The target is a DUF7718 domain-containing protein from Halobacteria.

Target sequence: MERFDSSDLGDYRGDTYLLVGFVEPDPHEYDEFDPAEDAVNYGWTLVQKAESPLDENVEIARMDTRHGQPHLDKEYLPRGTNEERKIFLEDGYSFERMRDYLLENWQKFADLHIHYNE

Starting nanobody, numbered sequentially along its chain: QVQLVESGGGLVQAGGSLRLSCAASGRTSLVVWTGWFRQAPGKERESVAAITSSGSRTHYADSVKGRFTISRDNSKNTVYLQMNSLKPEDTAVYYCAAKEVFSRGGFEGFGYWGQGTQVTVSS

The predicted pose of the binder on its target:
Amino acid sequence: MERFDSSDLGDYRGDTYLLVGFVEPDPHEYDEFDPAEDAVNYGWTLVQKAESPLDENVEIARMDTRHGQPHLDKEYLPRGTNEERKIFLEDGYSFERMRDYLLENWQKFADLHIHYNE
Amino acid sequence: QVQLVESGGGLVQAGGSLRLSCAASGRTSLVVWTGWFRQAPGKERESVAAITSSGSRTHYADSVKGRFTISRDNSKNTVYLQMNSLKPEDTAVYYCAAKEVFSRGGFEGFGYWGQGTQVTVSS
Repeated sequence: MERFDSSDLGDYRGDTYLLVGFVEPDPHEYDEFDPAEDAVNYGWTLVQKAESPLDENVEIARMDTRHGQPHLDKEYLPRGTNEERKIFLEDGYSFERMRDYLLENWQKFADLHIHYNE
Repeated sequence: QVQLVESGGGLVQAGGSLRLSCAASGRTSLVVWTGWFRQAPGKERESVAAITSSGSRTHYADSVKGRFTISRDNSKNTVYLQMNSLKPEDTAVYYCAAKEVFSRGGFEGFGYWGQGTQVTVSS
């Protein structure tokens, strides 16, 4: 899927966050792309920005429609955690609804990320 | 898909100043770091300074701390490098580069590069 949009969320507890939206098909093949009308698949990733250009950014939560069903991936969980990483969601999660959910809850996900990664 | 154009290089006497500009265009919304690298003849390319797309964080090589300042003007999609107290050792081709949010770590994650601008510092 191709990147479509991003929003800076600002600082929280010493780290900086952003929200990145992505869609399928590639929106650059269109004169005007409307996610509500044109997207076959879509999603959003909540990202903690690296403090240095030498480091990778960290995905902490992702919502998308790939694999035929809306779902939330708990990227804040360390590998090998006994908690379920993928939560399947009800139908009817639009591109905008997924964005709004993550916008409303991003500090909660940041708190979870901090908790599980010290 | 991201184009970077440097300007502001030139010849300057030691102790002088220059300001480099890097204008970005294209699909810039996933760019999270923009920075300056330099390469002197016979040497490896090295990092100089970098700034986040929001401007909230900066990074400097030790050799330039206190002399160089990186800044940005988001209304012009342009990053600046103010170089003060220039030394002959700063002579190099200066490259602007950009790093996307999903790139790998290290300086190899900078996937977009400008053509470079020459800075020559005479004694």

All structures and binding outcomes described here are computed rather than measured.

## Trial 1: L30N and S103K

L30N in CDR1 and S103K in CDR3 are together predicted to be harmful. Originally, Leu30 rests against target Arg3 and Ser103 only grazes target Glu56. The variant cannot be placed reliably on the target, so contacts cannot explain the decline, and the starting design stays.

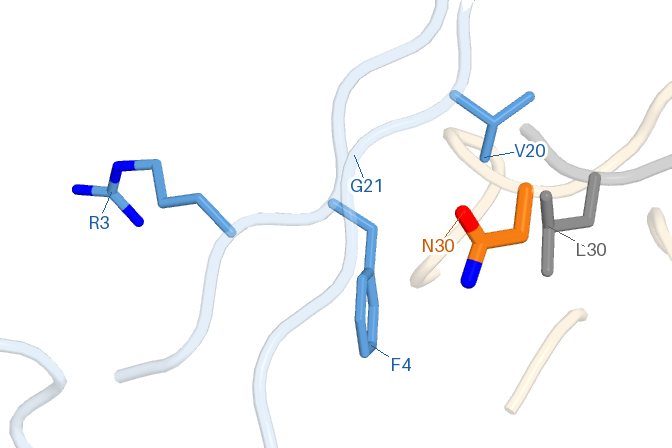
L30N near target Arg3 and Val20, with the old side chain gray, the new one orange and target residues blue. In every panel, a dashed line is a polar contact in that particular model; the discussion ignores those that don't recur across predictions.

## Trial 2: T52D and R57Y

With T52D and R57Y in CDR2, the nanobody is predicted to bind far more tightly. Thr52 has no stable partner, whereas Asp52 forms a salt bridge with target Lys49. Neighbouring Ser53 and Ser54 gain hydrogen bonds to that lysine, and Ser53 gains another to target Asp8.

Arg57 hydrogen-bonds to target Thr16 and the Gly14 backbone. Tyr57 instead bonds to the Thr16 backbone and lies against Thr16, Ala50 and Glu51. Charge pairing and aromatic packing may both contribute, and both substitutions are carried forward.

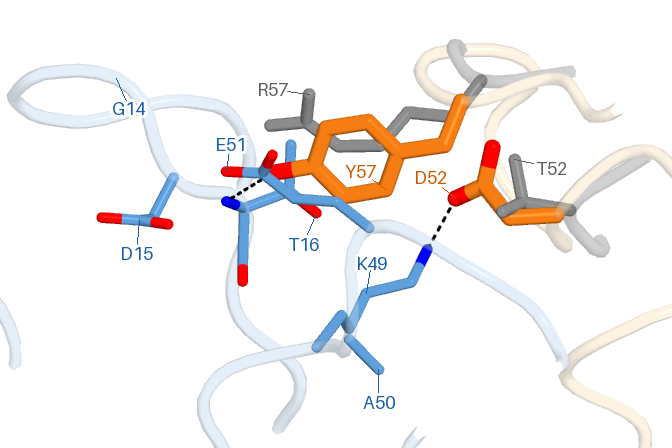
T52D and R57Y with target Gly14, Thr16, Lys49, Ala50 and Glu51.

## Trial 3: V32Y

V32Y in CDR1 ranks lower than the best design so far. Val32 scarcely reaches target Leu18 and Asn57, while Tyr32 presses against target Lys49 and Asn57 and hydrogen-bonds to that asparagine and the Ala50 backbone. These added contacts do not explain the decline, and Val32 stays.

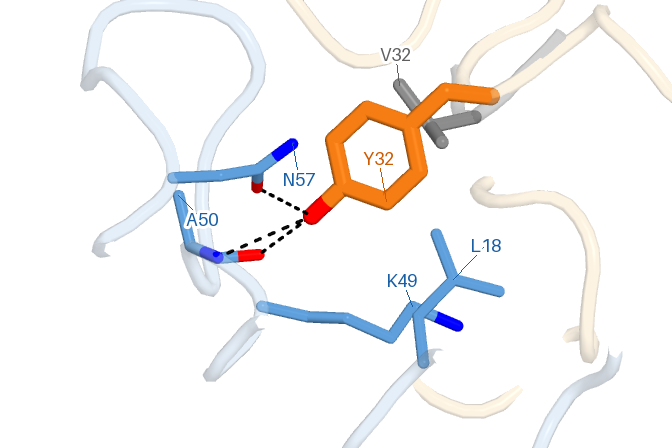
V32Y among target Leu18, Lys49, Ala50 and Asn57.

## Trial 4: L30I

L30I in CDR1 is predicted to be harmless, ranking about the same. Leu30 touches target Arg3 and Asp5, and Ile30 keeps only Arg3, with some packing gained elsewhere. These equally sized hydrophobic side chains seem interchangeable here, and the substitution is not kept.

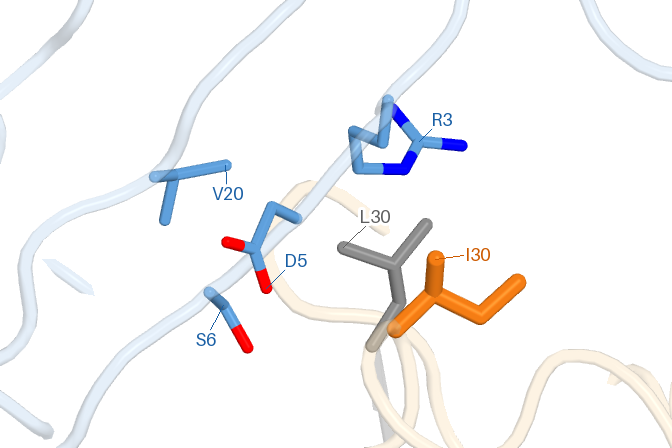
L30I beside target Arg3, Asp5 and Ser6.

## Trial 5: F102Y and G106R

F102Y and G106R in CDR3 give a poorer predicted binder. Phe102 sits against target Arg3, Val20, Val47 and Glu59; Tyr102 loses the last two and hydrogen-bonds to target Thr45. Arg106 touches target Leu54 but lacks the backbone-to-backbone hydrogen bond that Gly106 makes with it. Either loss could matter, and both substitutions are dropped.

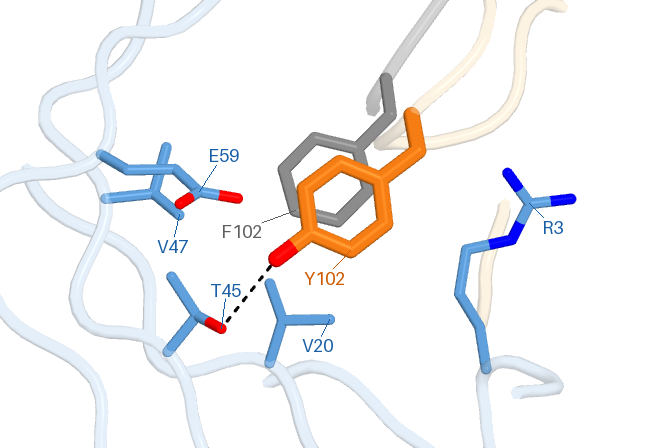
F102Y with target Arg3, Val20, Thr45, Val47 and Glu59.

## Trial 6: L30G

L30G in CDR1 is predicted to be helpful. Glycine gives up leucine's packing against target Arg3 and Asp5 and only brushes Arg3 and Ser6, while the nanobody's Ser29 now settles against Asp5. Removing the side chain may let the loop fit better. This becomes the best design so far.

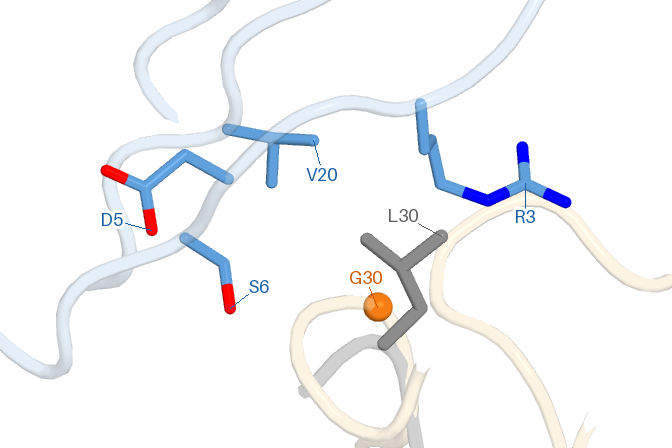
L30G beside target Arg3, Asp5 and Ser6.

## Trial 7: Y57P and E100V

Combining Y57P in CDR2 with E100V in CDR3 ranks far lower. The pair removes Tyr57, which lies against target Thr16, Ala50 and Glu51, and Glu100, which forms a salt bridge with target Arg3. Proline also restricts the backbone. No dependable complex emerges, so the cause is uncertain, and neither substitution is kept.

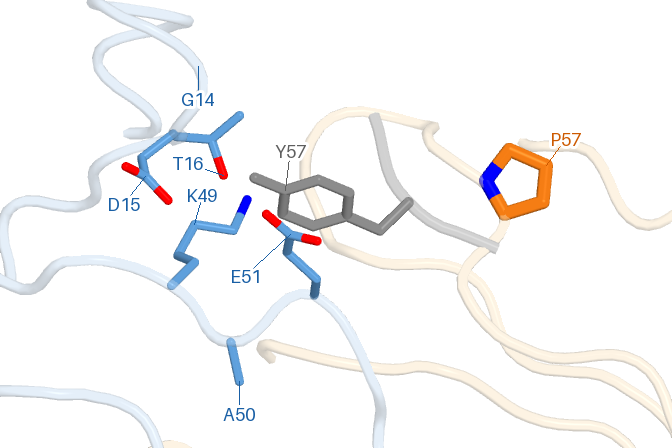
Y57P, overlaid on the earlier design's pose, near target Thr16, Ala50 and Glu51.

## Trial 8: Y57H

The Y57H variant is predicted to bind much more weakly. His57 hardly meets target Thr16, losing tyrosine's packing and its hydrogen bond to the target backbone. Nearby, Ser53 loses its bond to target Asp8, and Ser54 its bond to target Lys49. Tyr57, which stays, may therefore help position the rest of CDR2.

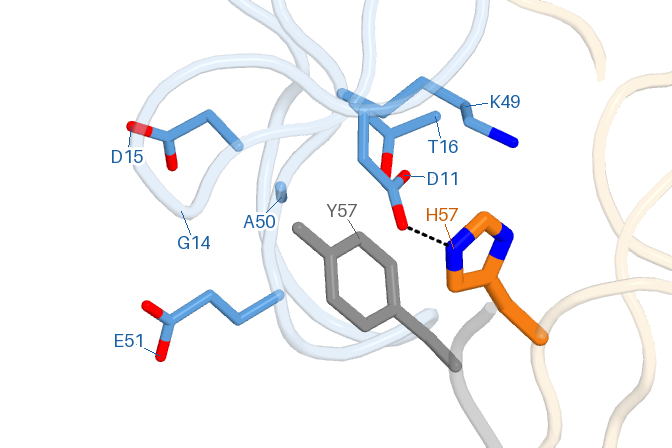
Y57H with target Thr16, Lys49, Ala50 and Glu51.

## Trial 9: D52N

D52N in CDR2 is predicted to be very harmful. Asparagine resembles aspartate in shape but is neutral, and the salt bridge with target Lys49 disappears. Hydrogen bonds from Ser53 to target Asp8 and from Tyr57 to the target Thr16 backbone also go, though Tyr57 gains one to target Glu51. The negative charge appears to anchor the loop, and Asp52 is retained.

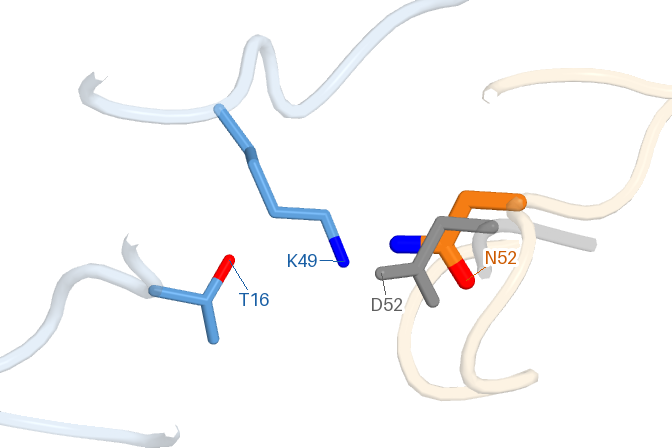
D52N near target Thr16 and Lys49.

## Trial 10: Y57N

Y57N yields a poorer predicted binder. The new asparagine touches target Glu51 but loses Thr16 and Ala50, probably because it cannot span the surface that tyrosine covers. The contacts do not clearly explain why it costs less than histidine. Tyr57 remains.

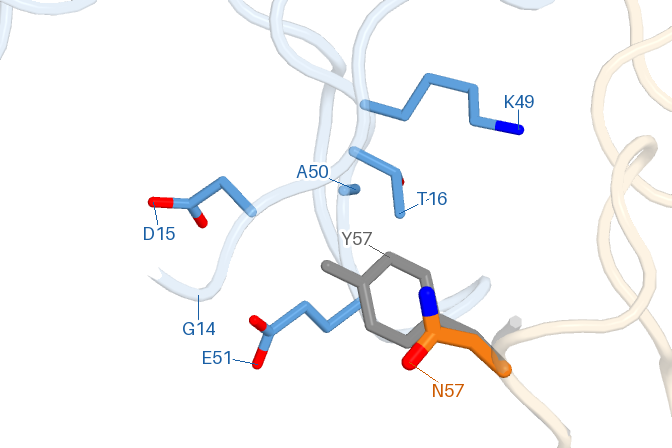
Y57N facing target Thr16, Ala50 and Glu51.

## Trial 11: G105K

G105K in CDR3 ranks far higher. Gly105 hydrogen-bonds through its backbone to target Glu56, whereas Lys105 lies against that residue. Elsewhere, the nanobody's Tyr112 and Arg27 backbone gain hydrogen bonds to target Arg3. A positive charge plausibly suits the acidic target loop bearing Asp55 and Glu56, although no salt bridge is modelled. The substitution is carried forward.

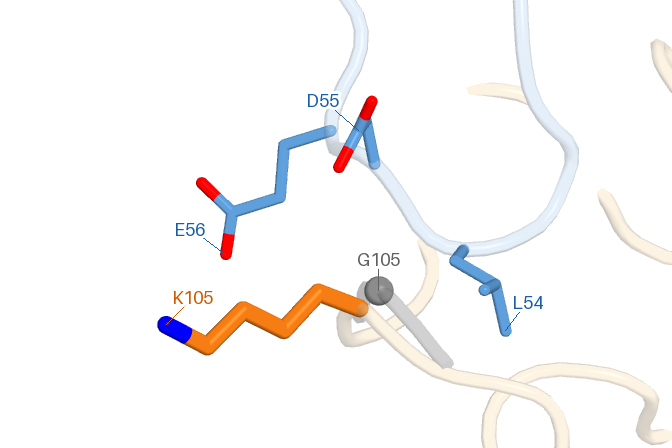
G105K next to target Leu54, Asp55 and Glu56.

## Trial 12: V31I

V31I in CDR1 leaves the ranking essentially unchanged. Both side chains only skim target Arg3, so the extra carbon seems to find nothing to engage. Val31 stays.

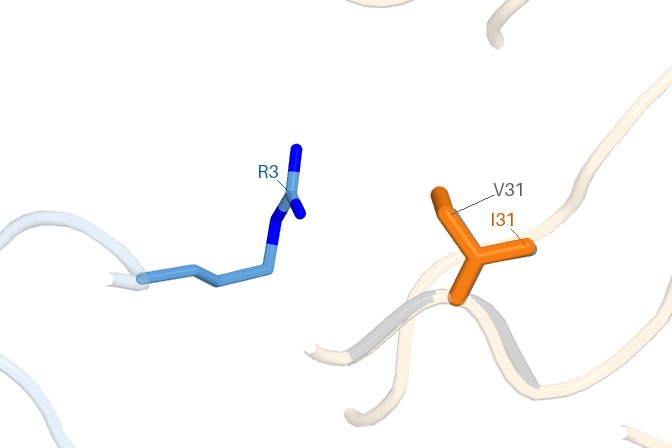
V31I near target Arg3.

## Trial 13: Y57E

Y57E makes a far poorer predicted binder and is discarded. It removes the ring that covers target Thr16, Ala50 and Glu51, and puts a negative charge where Glu51 could repel it. This explanation is tentative, since the variant has no reliably modelled position on the target.

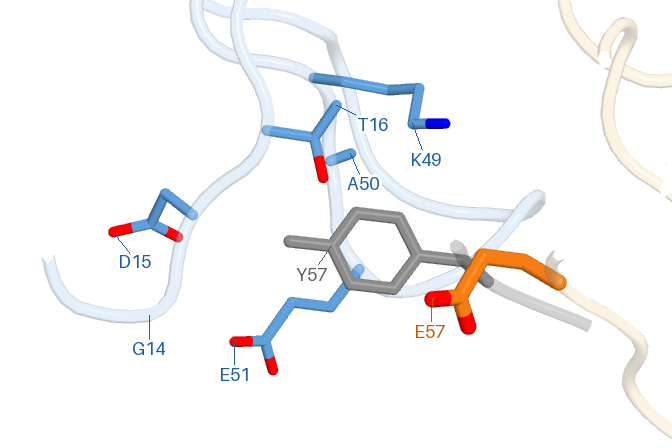
Y57E with target Asp15, Thr16, Ala50 and Glu51.

## Trial 14: S29K and Y112L

With S29K in CDR1 and Y112L in CDR3, the nanobody is predicted to bind more weakly. Lys29 keeps serine's contacts with target Arg3 and Asp5, adding packing against Phe4 and a salt bridge with Asp5. Leu112 loses tyrosine's hydrogen bond to target Arg3. That loss may outweigh the gains, but the effects cannot be separated, and neither substitution is kept.

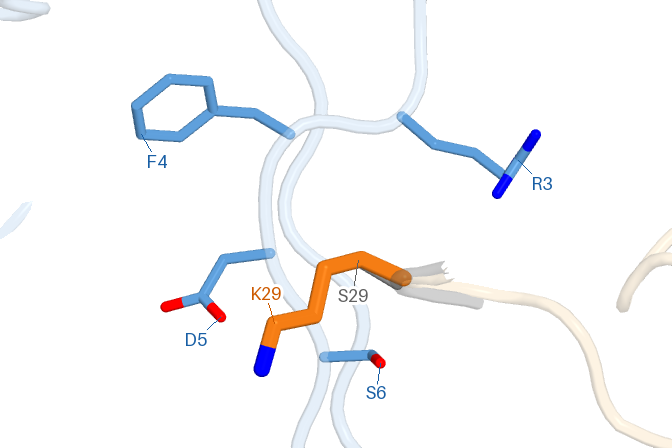
S29K alongside target Arg3, Phe4, Asp5 and Ser6.

## Trial 15: S53M

S53M in CDR2 is predicted to be strongly harmful. Serine's hydroxyl bonds to target Asp8 and Lys49, while methionine instead leans on target Leu18. CDR1 also loses backbone hydrogen bonds to target Arg3, and its bond to target Ser6 shifts from Gly30 to Ser29. Hydrophobic contact seems a poor replacement for these polar links, and Ser53 stays.

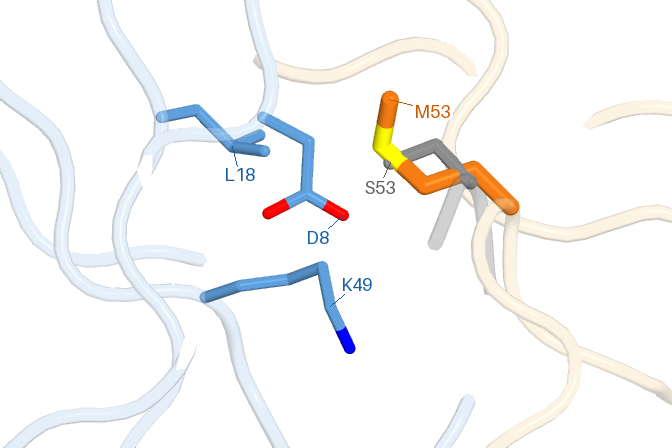
S53M among target Asp8, Leu18 and Lys49.

## Trial 16: A50Q

A50Q in CDR2 ranks much lower and is dropped. The nanobody's Ala50 fits against target Pro53, as do Trp33, His59 and Phe110. A longer, polar glutamine may crowd this cluster, though there is no trustworthy complex to confirm it.

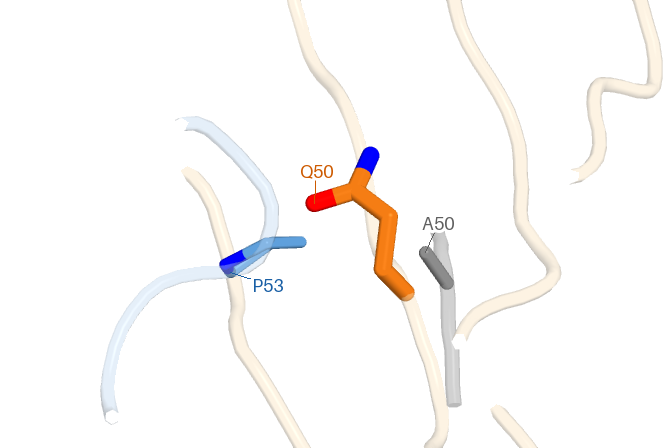
A50Q beside target Pro53.

## The resulting design

The best design overall carries L30G, T52D, R57Y and G105K. It is predicted to bind far more tightly than the starting nanobody, with a confidently modelled interface.

Final sequence: QVQLVESGGGLVQAGGSLRLSCAASGRTSGVVWTGWFRQAPGKERESVAAIDSSGSYTHYADSVKGRFTISRDNSKNTVYLQMNSLKPEDTAVYYCAAKEVFSRKGFEGFGYWGQGTQVTVSS

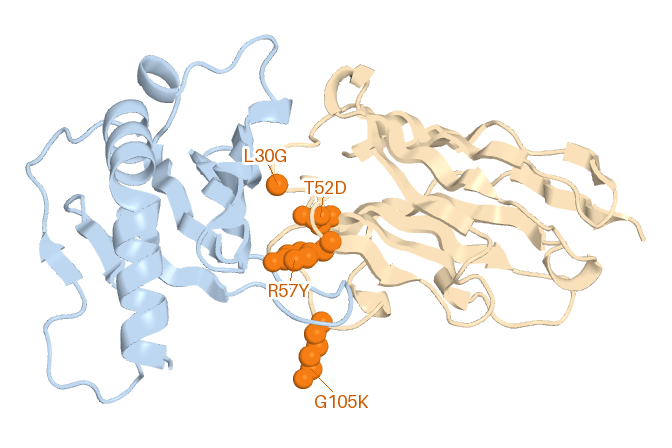
The final complex, with the target pale blue, the nanobody pale orange and side chains that differ from the start as orange spheres.

## What this target wants from a binder

In CDR2, the predictions favor a polar network around target Lys49 and Asp8, with a negative charge at nanobody position 52 and small hydroxyl side chains at 53 and 54, although 54 is never varied. At 57 they favor tyrosine, which both covers target Thr16, Ala50 and Glu51 and bonds to the backbone.

Along the target loop from Pro53 to Glu56, they favor a small residue at nanobody position 50 and lysine at 105. The nanobody's Trp33, His59, Phe107 and Phe110 also line this loop, and its Val101 meets target Leu18, Val20 and Val47, but these positions are untested. In CDR1, glycine at 30 is preferred to a bulky hydrophobic residue. Keeping Glu100, Phe102, Gly106 and Tyr112 looks prudent, though the evidence comes only from paired substitutions.

The predictions argue against neutralizing Asp52, replacing Tyr57, or putting large side chains at nanobody positions 32, 50 and 53, even when these bring new contacts.